Biochemist: The target is a glutaredoxin-like protein: MSNHVTLYTTTWCPFCQRLTKALDRTNTPYTNIDVEQDLDAAAWVESVNDGNRVVPTVKYSDGTHATNPPASEVRRKLEELSS

The starting binder is a 126-residue nanobody: QVQLVESGGGLVQAGGSLRLSCAVSGRISSSNDMGWFRQAPGKEREFVATISGIGGSTLYADSVKGRFTISRDTAKNMVFLQMNSLKIEDTALYYCAVFSLYRGSGGNLGIENIYWGQGTQVTVSS

Folding the sequences together gives this model.
């Protein structure tokens, strides 16, 4: 089954940790990609952020993306994509 | 190019104190954020404390709240970490970092353009 939500993160980022902890608490499904371990992922993140490797960046299955969205926004978007 | 030089690490007994310093040179703005991160053997690098360039707001990891204090001297581009009541689990390589916030989609802020120092070792013994 397709994952509707992909998080582009780093292990040290406090914003990333806050987001993943909040999603985990509600059992919200997502794929996590560490941009320091994946050059293609880093390039995509840079391509949607004016050349900057901005974390966290979230990609949705409909091709849209968001910078550091609150977990409630991620959940709402996931519901839209799952219907 | 940006260079960060940490100092002040060493060996200390549990319950003791250390003060880390970081000097930042090169092309950097006083509005950049700065912080301290650490990596213990076999663990991932983790956030310890940050201080914003604008406003001086601070943020601490839960594990260090009440024991560690971050501060900065903006005119000298220096950041400090006062570590009190040290515990064995505080043993790690401590890194200074400078970074920027980026306002992206939806108006939210992400972290970009992080630069790392080489680290200074802190070892806490019983």
């Amino acid at each position: 089954m397709s994952n509707h939500v992909t998080l582009y993160t780093t292990t040290w980022c406090p914003f990333c940790q806050r987001l993943t902890k909040a999603l985990d608490r509600t059992n919200t499904p997502y794929t996590n990609i560490d941009v320091e371990q994946d050059l293609d992922a880093a390039a995509w993140v840079e391509s949607v952020n004016d050349g900057n490797r901005v974390v966290p960046t979230v990609k949705y299955s409909d091709g849209t993306h968001a910078t550091n969205p609150p977990a409630s926004e991620v959940r709402r978007k996931l519901e839209e994509l799952s219907s | 190019q940006v260079q960060l030089v940490e100092s002040g690490g060493g060996l200390v007994q549990a319950g003791g104190s250390l003060r880390l310093s970081c000097a930042v040179s090169g092309r950097i703005s006083s509005s950049n954020d700065m912080g301290w991160f650490r990596q213990a053997p076999g663990k991932e690098r983790e956030f310890v404390a940050t201080i914003s360039g604008i406003g001086g707001s601070t943020l601490y990891a839960d594990s260090v709240k009440g024991r560690f204090t971050i501060s900065r001297d903006t005119a000298k581009n220096m950041v400090f970490l006062q570590m009190n009541s040290l515990k064995i689990e505080d043993t790690a390589l401590y890194y200074c970092a400078v970074f920027s916030l980026y306002r992206g989609s939806g108006g939210n802020l992400g972290i970009e353009n992080i630069y790392w120092g080489q680290g200074t070792q802190v070892t806490v013994s019983s």

Where do they meet?

Structural biologist: None of these binders has been made or assayed, so every structure and outcome here is a prediction. Numbering is sequential along each chain. The site runs from the target's Trp12, Pro14 and Phe15 across its loop around Val54 and Val55 to Thr67 and Asn68. The nanobody's framework residues Phe37, Arg45 and Trp116 gather around target Trp12, while its long CDR3 loop covers most of the rest. Each mutant is compared with the parent, the best design so far.

Biochemist: What does Gly106Tyr do? That CDR3 glycine has no lasting contact with the target.

Structural biologist: The predicted effect is negative. The mutant has no reliable placement on the target, so contacts cannot explain why. The loop may need glycine's flexibility here.

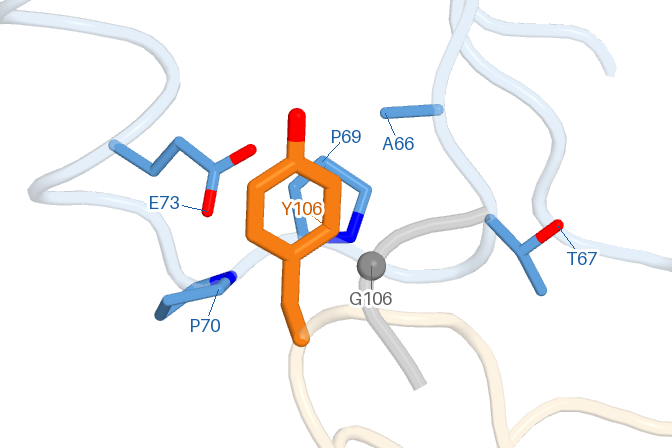
Gly106Tyr laid onto the parent's pose near target Thr67, Pro69 and Glu73, with the old side chain gray, the new one orange and target residues blue. Here and below, any dashes link polar atoms that lie close in one sampled model; the discussion ignores those that don't recur across predictions.

Biochemist: And Gly104Gln, where the glycine only grazes target Thr67?

Structural biologist: It has a negative predicted effect. Glutamine hydrogen-bonds to the backbone of target Val48, and some contacts form elsewhere, but the binder's Glu44 and Phe47 lose target Thr11 and Pro14. The gains may come at the cost of the framework's fit.

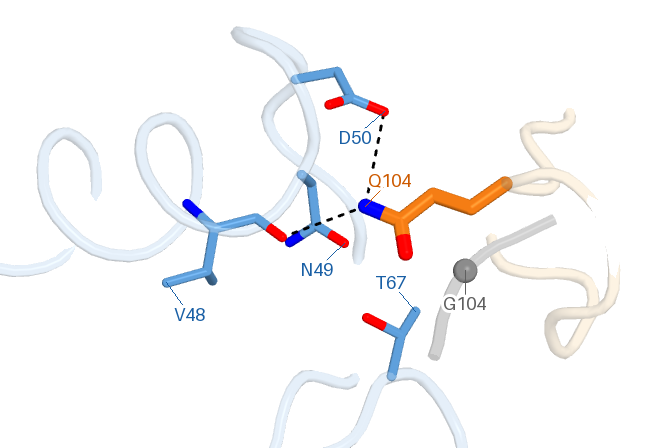
Gly104Gln with target Val48, Asn49, Asp50 and Thr67.

Biochemist: What about Ser105His + Asn108Glu + Glu112Asn?

Structural biologist: In the parent, Ser105 hydrogen-bonds to target His65 and Thr67, Asn108 to the backbone of target Thr67, and Glu112 to target Asn52. Replacing them together has a strongly negative predicted effect, with no dependable bound arrangement. Disrupting those bonds is a plausible cause, but no single mutation can be blamed.

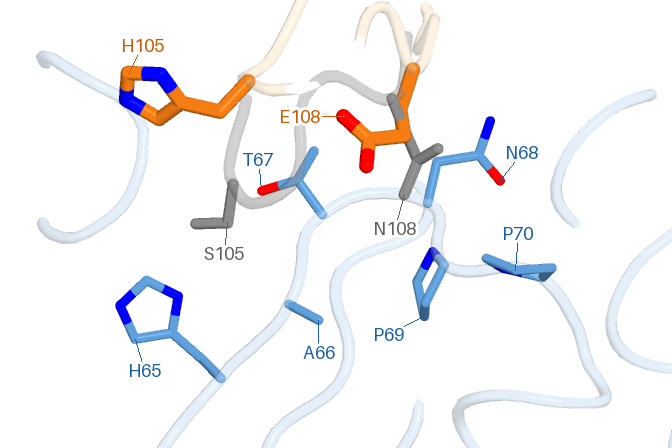
Ser105His and Asn108Glu beside the target stretch from His65 to Pro70.

Biochemist: Binder Ile111 rests against target Trp12, Pro14 and Phe15, and shares a backbone hydrogen bond with target Val55. How does Ile111Pro fare?

Structural biologist: The predicted effect is strongly negative, and the complex becomes uncertain. Proline lacks a backbone NH and restricts the chain, so it could spoil both the hydrogen bond and the nonpolar packing.

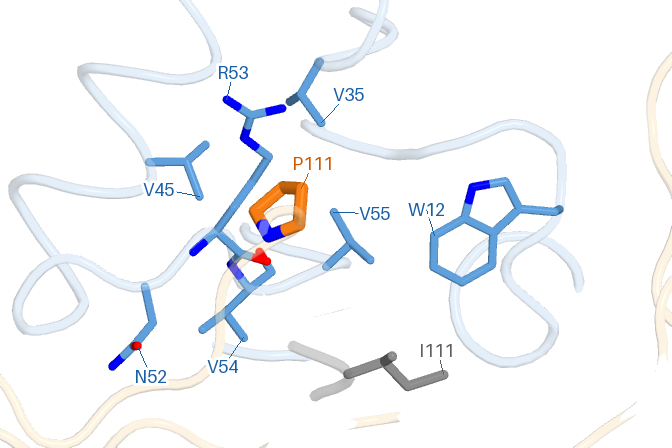
Ile111Pro laid onto the parent's pose near target Trp12, Val54 and Val55.

Biochemist: Binder Tyr102 lies against target Asn49 and Val54 and hydrogen-bonds to Asp50. What happens with Tyr102Trp?

Structural biologist: A large negative effect is predicted, without a trustworthy pose. Tryptophan drops the hydroxyl and brings a larger ring system, which may not fit beside this target loop.

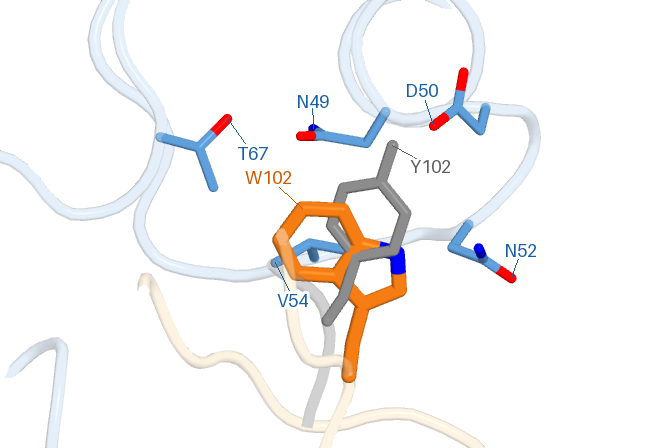
Tyr102Trp with target Asn49, Asp50 and Val54.

Biochemist: What about Gly104Ala, at the glycine that brushes target Thr67?

Structural biologist: Its predicted effect is negative, although alanine now sits against Thr67. Since glutamine also adds a contact and loses, I suspect this position favors backbone angles that glycine adopts most easily.

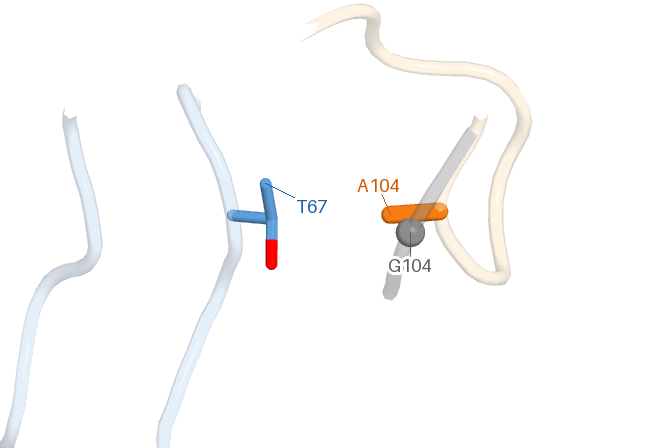
Gly104Ala beside target Thr67.

Biochemist: And Tyr102Pro, replacing the tyrosine that meets target Asn49, Asp50 and Val54?

Structural biologist: The prediction is strongly negative, and no clear docking emerges. Proline may distort the CDR3 backbone, so this does not show that the tyrosine's contacts are essential.

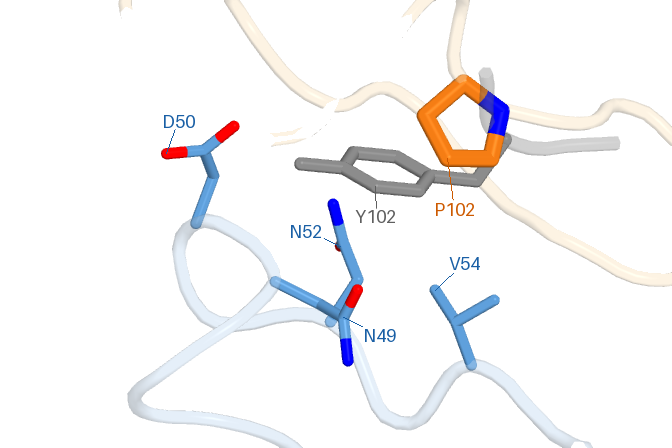
Tyr102Pro with target Asn49, Asp50 and Val54.

Biochemist: Binder Gly110 lightly touches target Phe15, Val54, Val55 and Thr67. What does Gly110Gln do?

Structural biologist: It has a large negative predicted effect and leaves the binder's position unresolved. With the target so close around the glycine, a long polar side chain probably has no room.

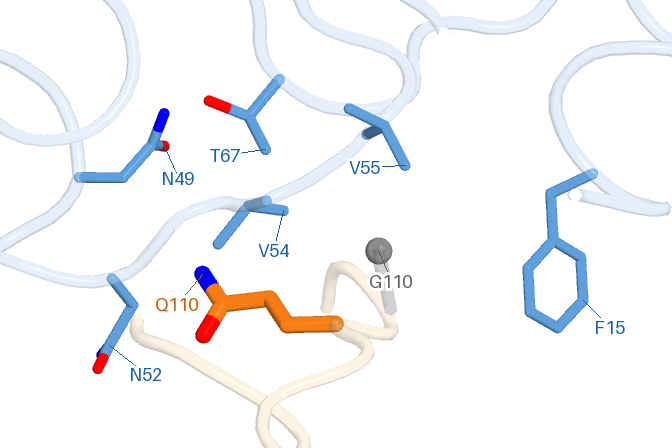
Gly110Gln among target Phe15, Val54, Val55 and Thr67.

Biochemist: How about Ile111Gly, at the isoleucine against target Trp12, Pro14 and Phe15?

Structural biologist: The predicted effect is strongly negative, with no convincing complex. Glycine keeps the backbone NH that proline lacks, yet both lose. That suggests the isoleucine side chain itself matters, covering the target's nonpolar rings.

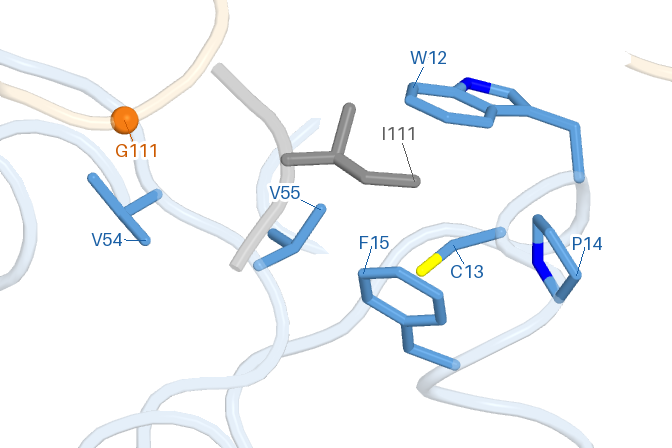
Ile111Gly laid onto the parent's pose near target Trp12, Pro14, Phe15 and Val55.

Biochemist: Gly104Arg puts a charge where glycine skims target Thr67. What follows?

Structural biologist: A negative predicted effect. Arginine makes a salt bridge with target Asp50 and a hydrogen bond to the backbone of Val48. As with glutamine, though, binder Glu44 and Phe47 lose their contacts, and binder Tyr102 also leaves target Asn49. Glycine's freedom seems worth more than the added interactions.

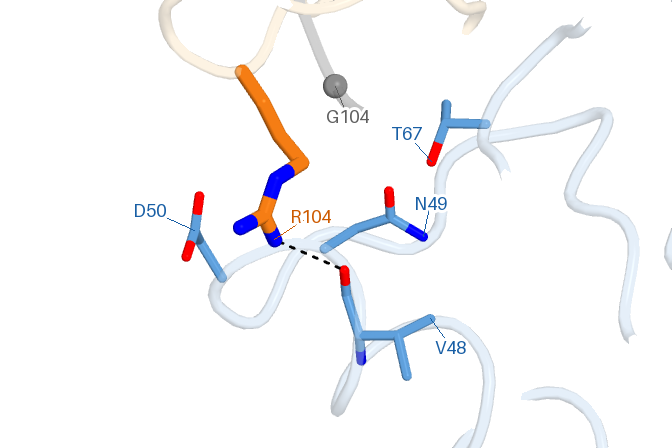
Gly104Arg with target Val48, Asn49, Asp50 and Thr67.

Biochemist: What about Tyr102Val + Gly110Ala + Asn113Leu?

Structural biologist: The tyrosine meets target Asn49, Asp50 and Val54, the glycine grazes Phe15, Val54, Val55 and Thr67, and the asparagine has no stable target contact. Together the mutations have a positive predicted effect, and this mutant becomes the parent.

All three new side chains touch lightly: Val102 at target Val54 and Thr67, Ala110 at the glycine's neighbors plus Pro56 and Asn68, and Leu113 at target Asn52. Binder Ser105 now pairs backbone to backbone with target Thr67 and reaches Pro69. Binder Asn108 moves its hydrogen bond to the backbone of target Asn68, while Ile111 loses target Pro14. The loop may settle better along the target strand, but the credit cannot be divided among the mutations.

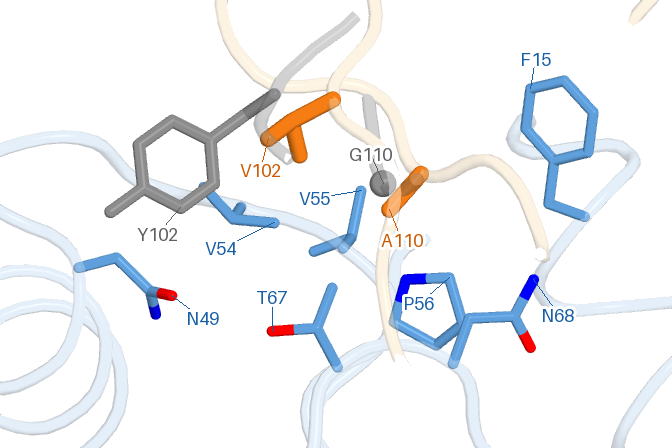
Tyr102Val and Gly110Ala with target Phe15, Val54, Val55, Pro56 and Thr67.

Biochemist: In this parent, Leu109 leans on target Phe15, and its backbone hydrogen-bonds to target Asn68. What does Leu109Ile do?

Structural biologist: The predicted effect is strongly negative, though both contacts survive. Binder Phe47 loses target Pro14 and binder Ile114 loses target Trp12, while other contacts form. That hardly explains so large an effect. Branching next to the backbone may strain the loop.

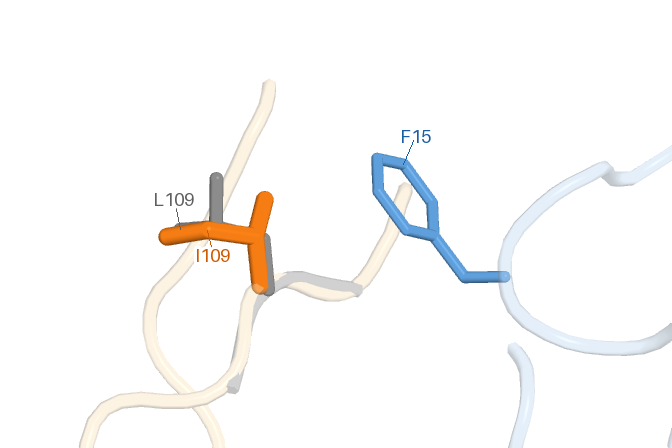
Leu109Ile beside target Phe15.

Biochemist: And Gly104Gln + Ala110Met + Glu112Asn?

Structural biologist: Gly104 brushes target Thr67, Ala110 sits near target Phe15 and Val55, and Glu112 rests on target Asn52 and Val54. The combination is strongly negative in the prediction, with no reliable pose. Methionine could crowd position 110, but its share is not isolated, and Gly104Gln is already unfavorable in the starting design.

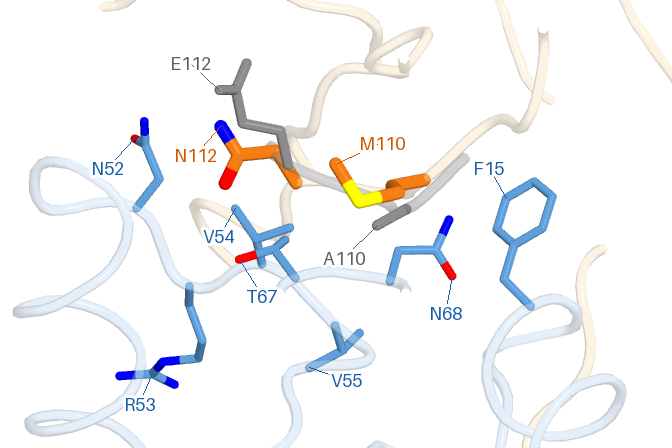
Ala110Met and Glu112Asn with target Phe15, Asn52, Val54 and Val55.

Biochemist: What about Ala110Leu alone, given alanine's light contacts with target Phe15, Val54 to Pro56, Thr67 and Asn68?

Structural biologist: A large negative effect is predicted, and the binder cannot be placed with confidence. Nonpolar leucine fares badly just as polar glutamine does, so size is the likely limit.

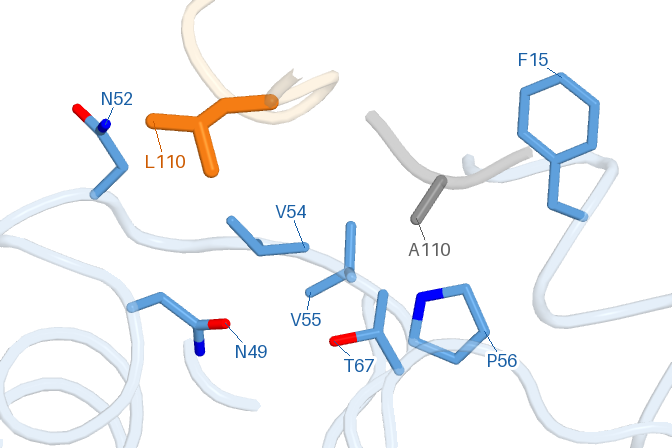
Ala110Leu laid onto the parent's pose among target Phe15, Val54, Val55, Pro56 and Thr67.

Biochemist: Binder Ile114 touches target Trp12. How does Ile114Val compare?

Structural biologist: Its predicted effect is negative. The shorter valine no longer holds that contact, and binder Phe47 loses target Pro14, although binder Glu112 gains a hydrogen bond to target Asn52. Looser nonpolar packing may be responsible.

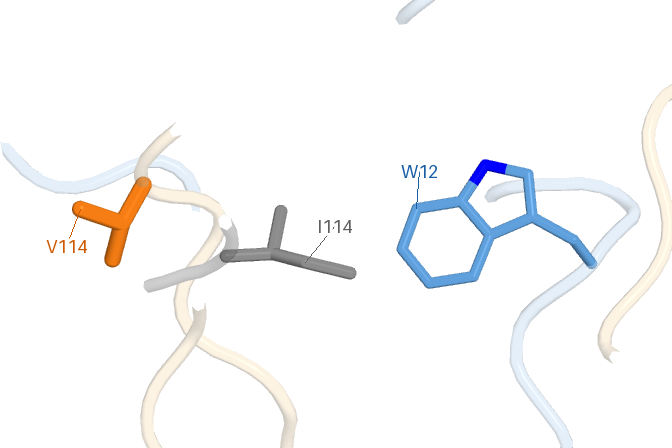
Ile114Val beside target Trp12.

Biochemist: What does Phe99Leu do? That CDR3 phenylalanine has no consistent target contact in the parent.

Structural biologist: The predicted effect is strongly positive, and the mutation is carried into the new parent. Leucine makes no consistent target contact either. Elsewhere, binder Leu59 in CDR2 gains target Phe15, Val102 gains target Val54, and Glu112 gains target Arg53, while binder Arg45 and Ile114 lose target Trp12. The benefit looks indirect: a smaller residue at the base of CDR3 may let the binder seat differently.

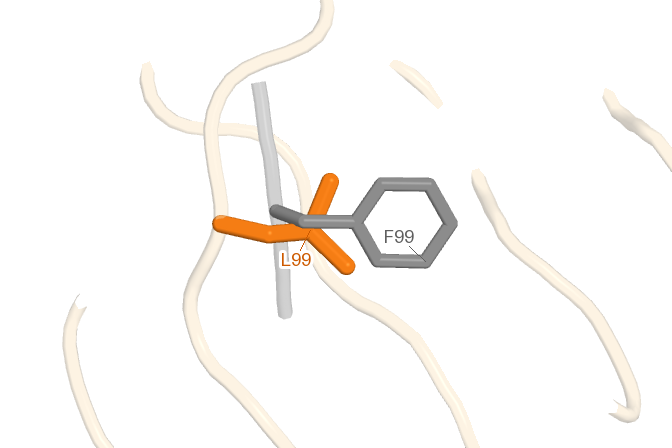
Phe99Leu, with no target residue close enough to be drawn.

Biochemist: Binder Glu112 now lies against target Asn52, Arg53 and Val54. What about Glu112Tyr?

Structural biologist: Its predicted effect is positive, making this the parent. Tyrosine meets the same residues, while binder Val102 loses its packing against target Val54. A broad ring may cover this loop better than a carboxylate, which is costly to remove from water.

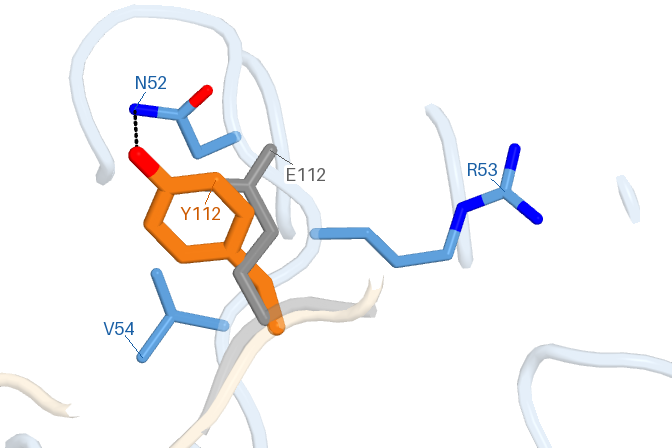
Glu112Tyr with target Asn52, Arg53 and Val54.

Biochemist: And Leu109Gln, at the leucine that contacts target Phe15 and bonds through its backbone to Asn68?

Structural biologist: The predicted effect is negative, with both contacts retained. A polar amide is probably a poorer partner for the phenyl ring. Taken with the isoleucine result, this suggests that both leucine's shape and its nonpolar character count.

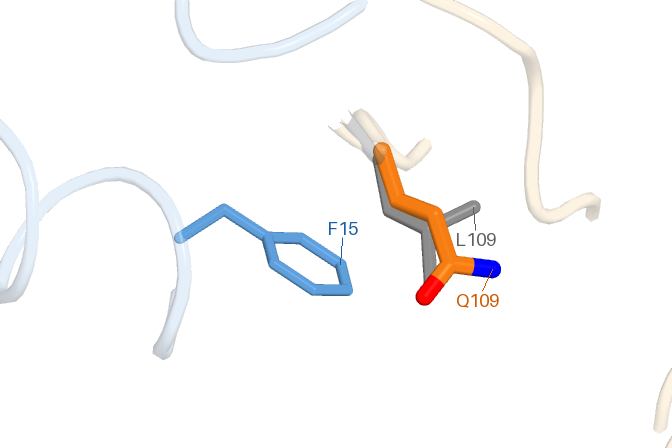
Leu109Gln beside target Phe15.

Biochemist: Which design comes out best overall?

Structural biologist: The one carrying Phe99Leu + Tyr102Val + Gly110Ala + Glu112Tyr + Asn113Leu. Against the start, the predicted effect is strongly positive, and the interface is modelled with confidence. Its sequence is: QVQLVESGGGLVQAGGSLRLSCAVSGRISSSNDMGWFRQAPGKEREFVATISGIGGSTLYADSVKGRFTISRDTAKNMVFLQMNSLKIEDTALYYCAVLSLVRGSGGNLAIYLIYWGQGTQVTVSS

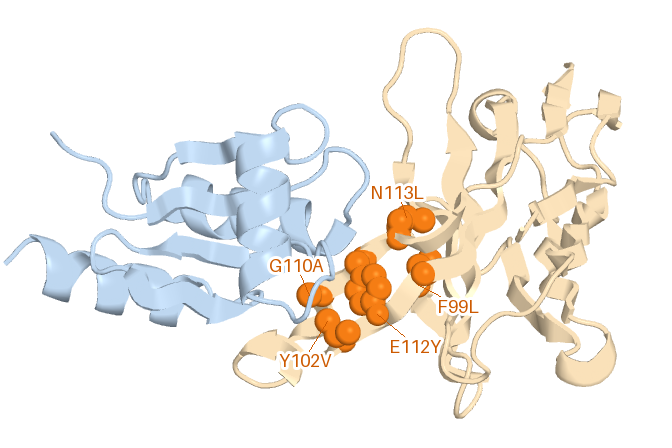
The whole final complex, with the target pale blue, the binder pale orange and the side chains that differ from the start as orange spheres.

Biochemist: So what does this target want from a binder?

Structural biologist: The predictions favor nonpolar cover for its exposed rings. Binder Phe37, Ile111, Leu113 and Trp116 surround target Trp12, binder Phe47 meets target Pro14, and binder Leu59, Leu101, Leu109 and Ile111 enclose target Phe15. Hydrogen bonds involving the backbone align CDR3, linking Ser105 to target Thr67, Asn108 and Leu109 to target Asn68, and Ile111 to target Val55.

Within CDR3, they favor leucine at 99 and 109, isoleucine at 111 and 114, tyrosine at 112, glycine at 104 and 106, and a very small residue at 110. Valine is accommodated at 102, though it appears only in combination. They disfavor bulk at 110, proline at 102 or 111, tryptophan at 102, and even the close substitution of isoleucine at 109. An added salt bridge or hydrogen bond at 104 does not improve predicted binding, which suggests that the fit of the whole loop matters more than one new contact.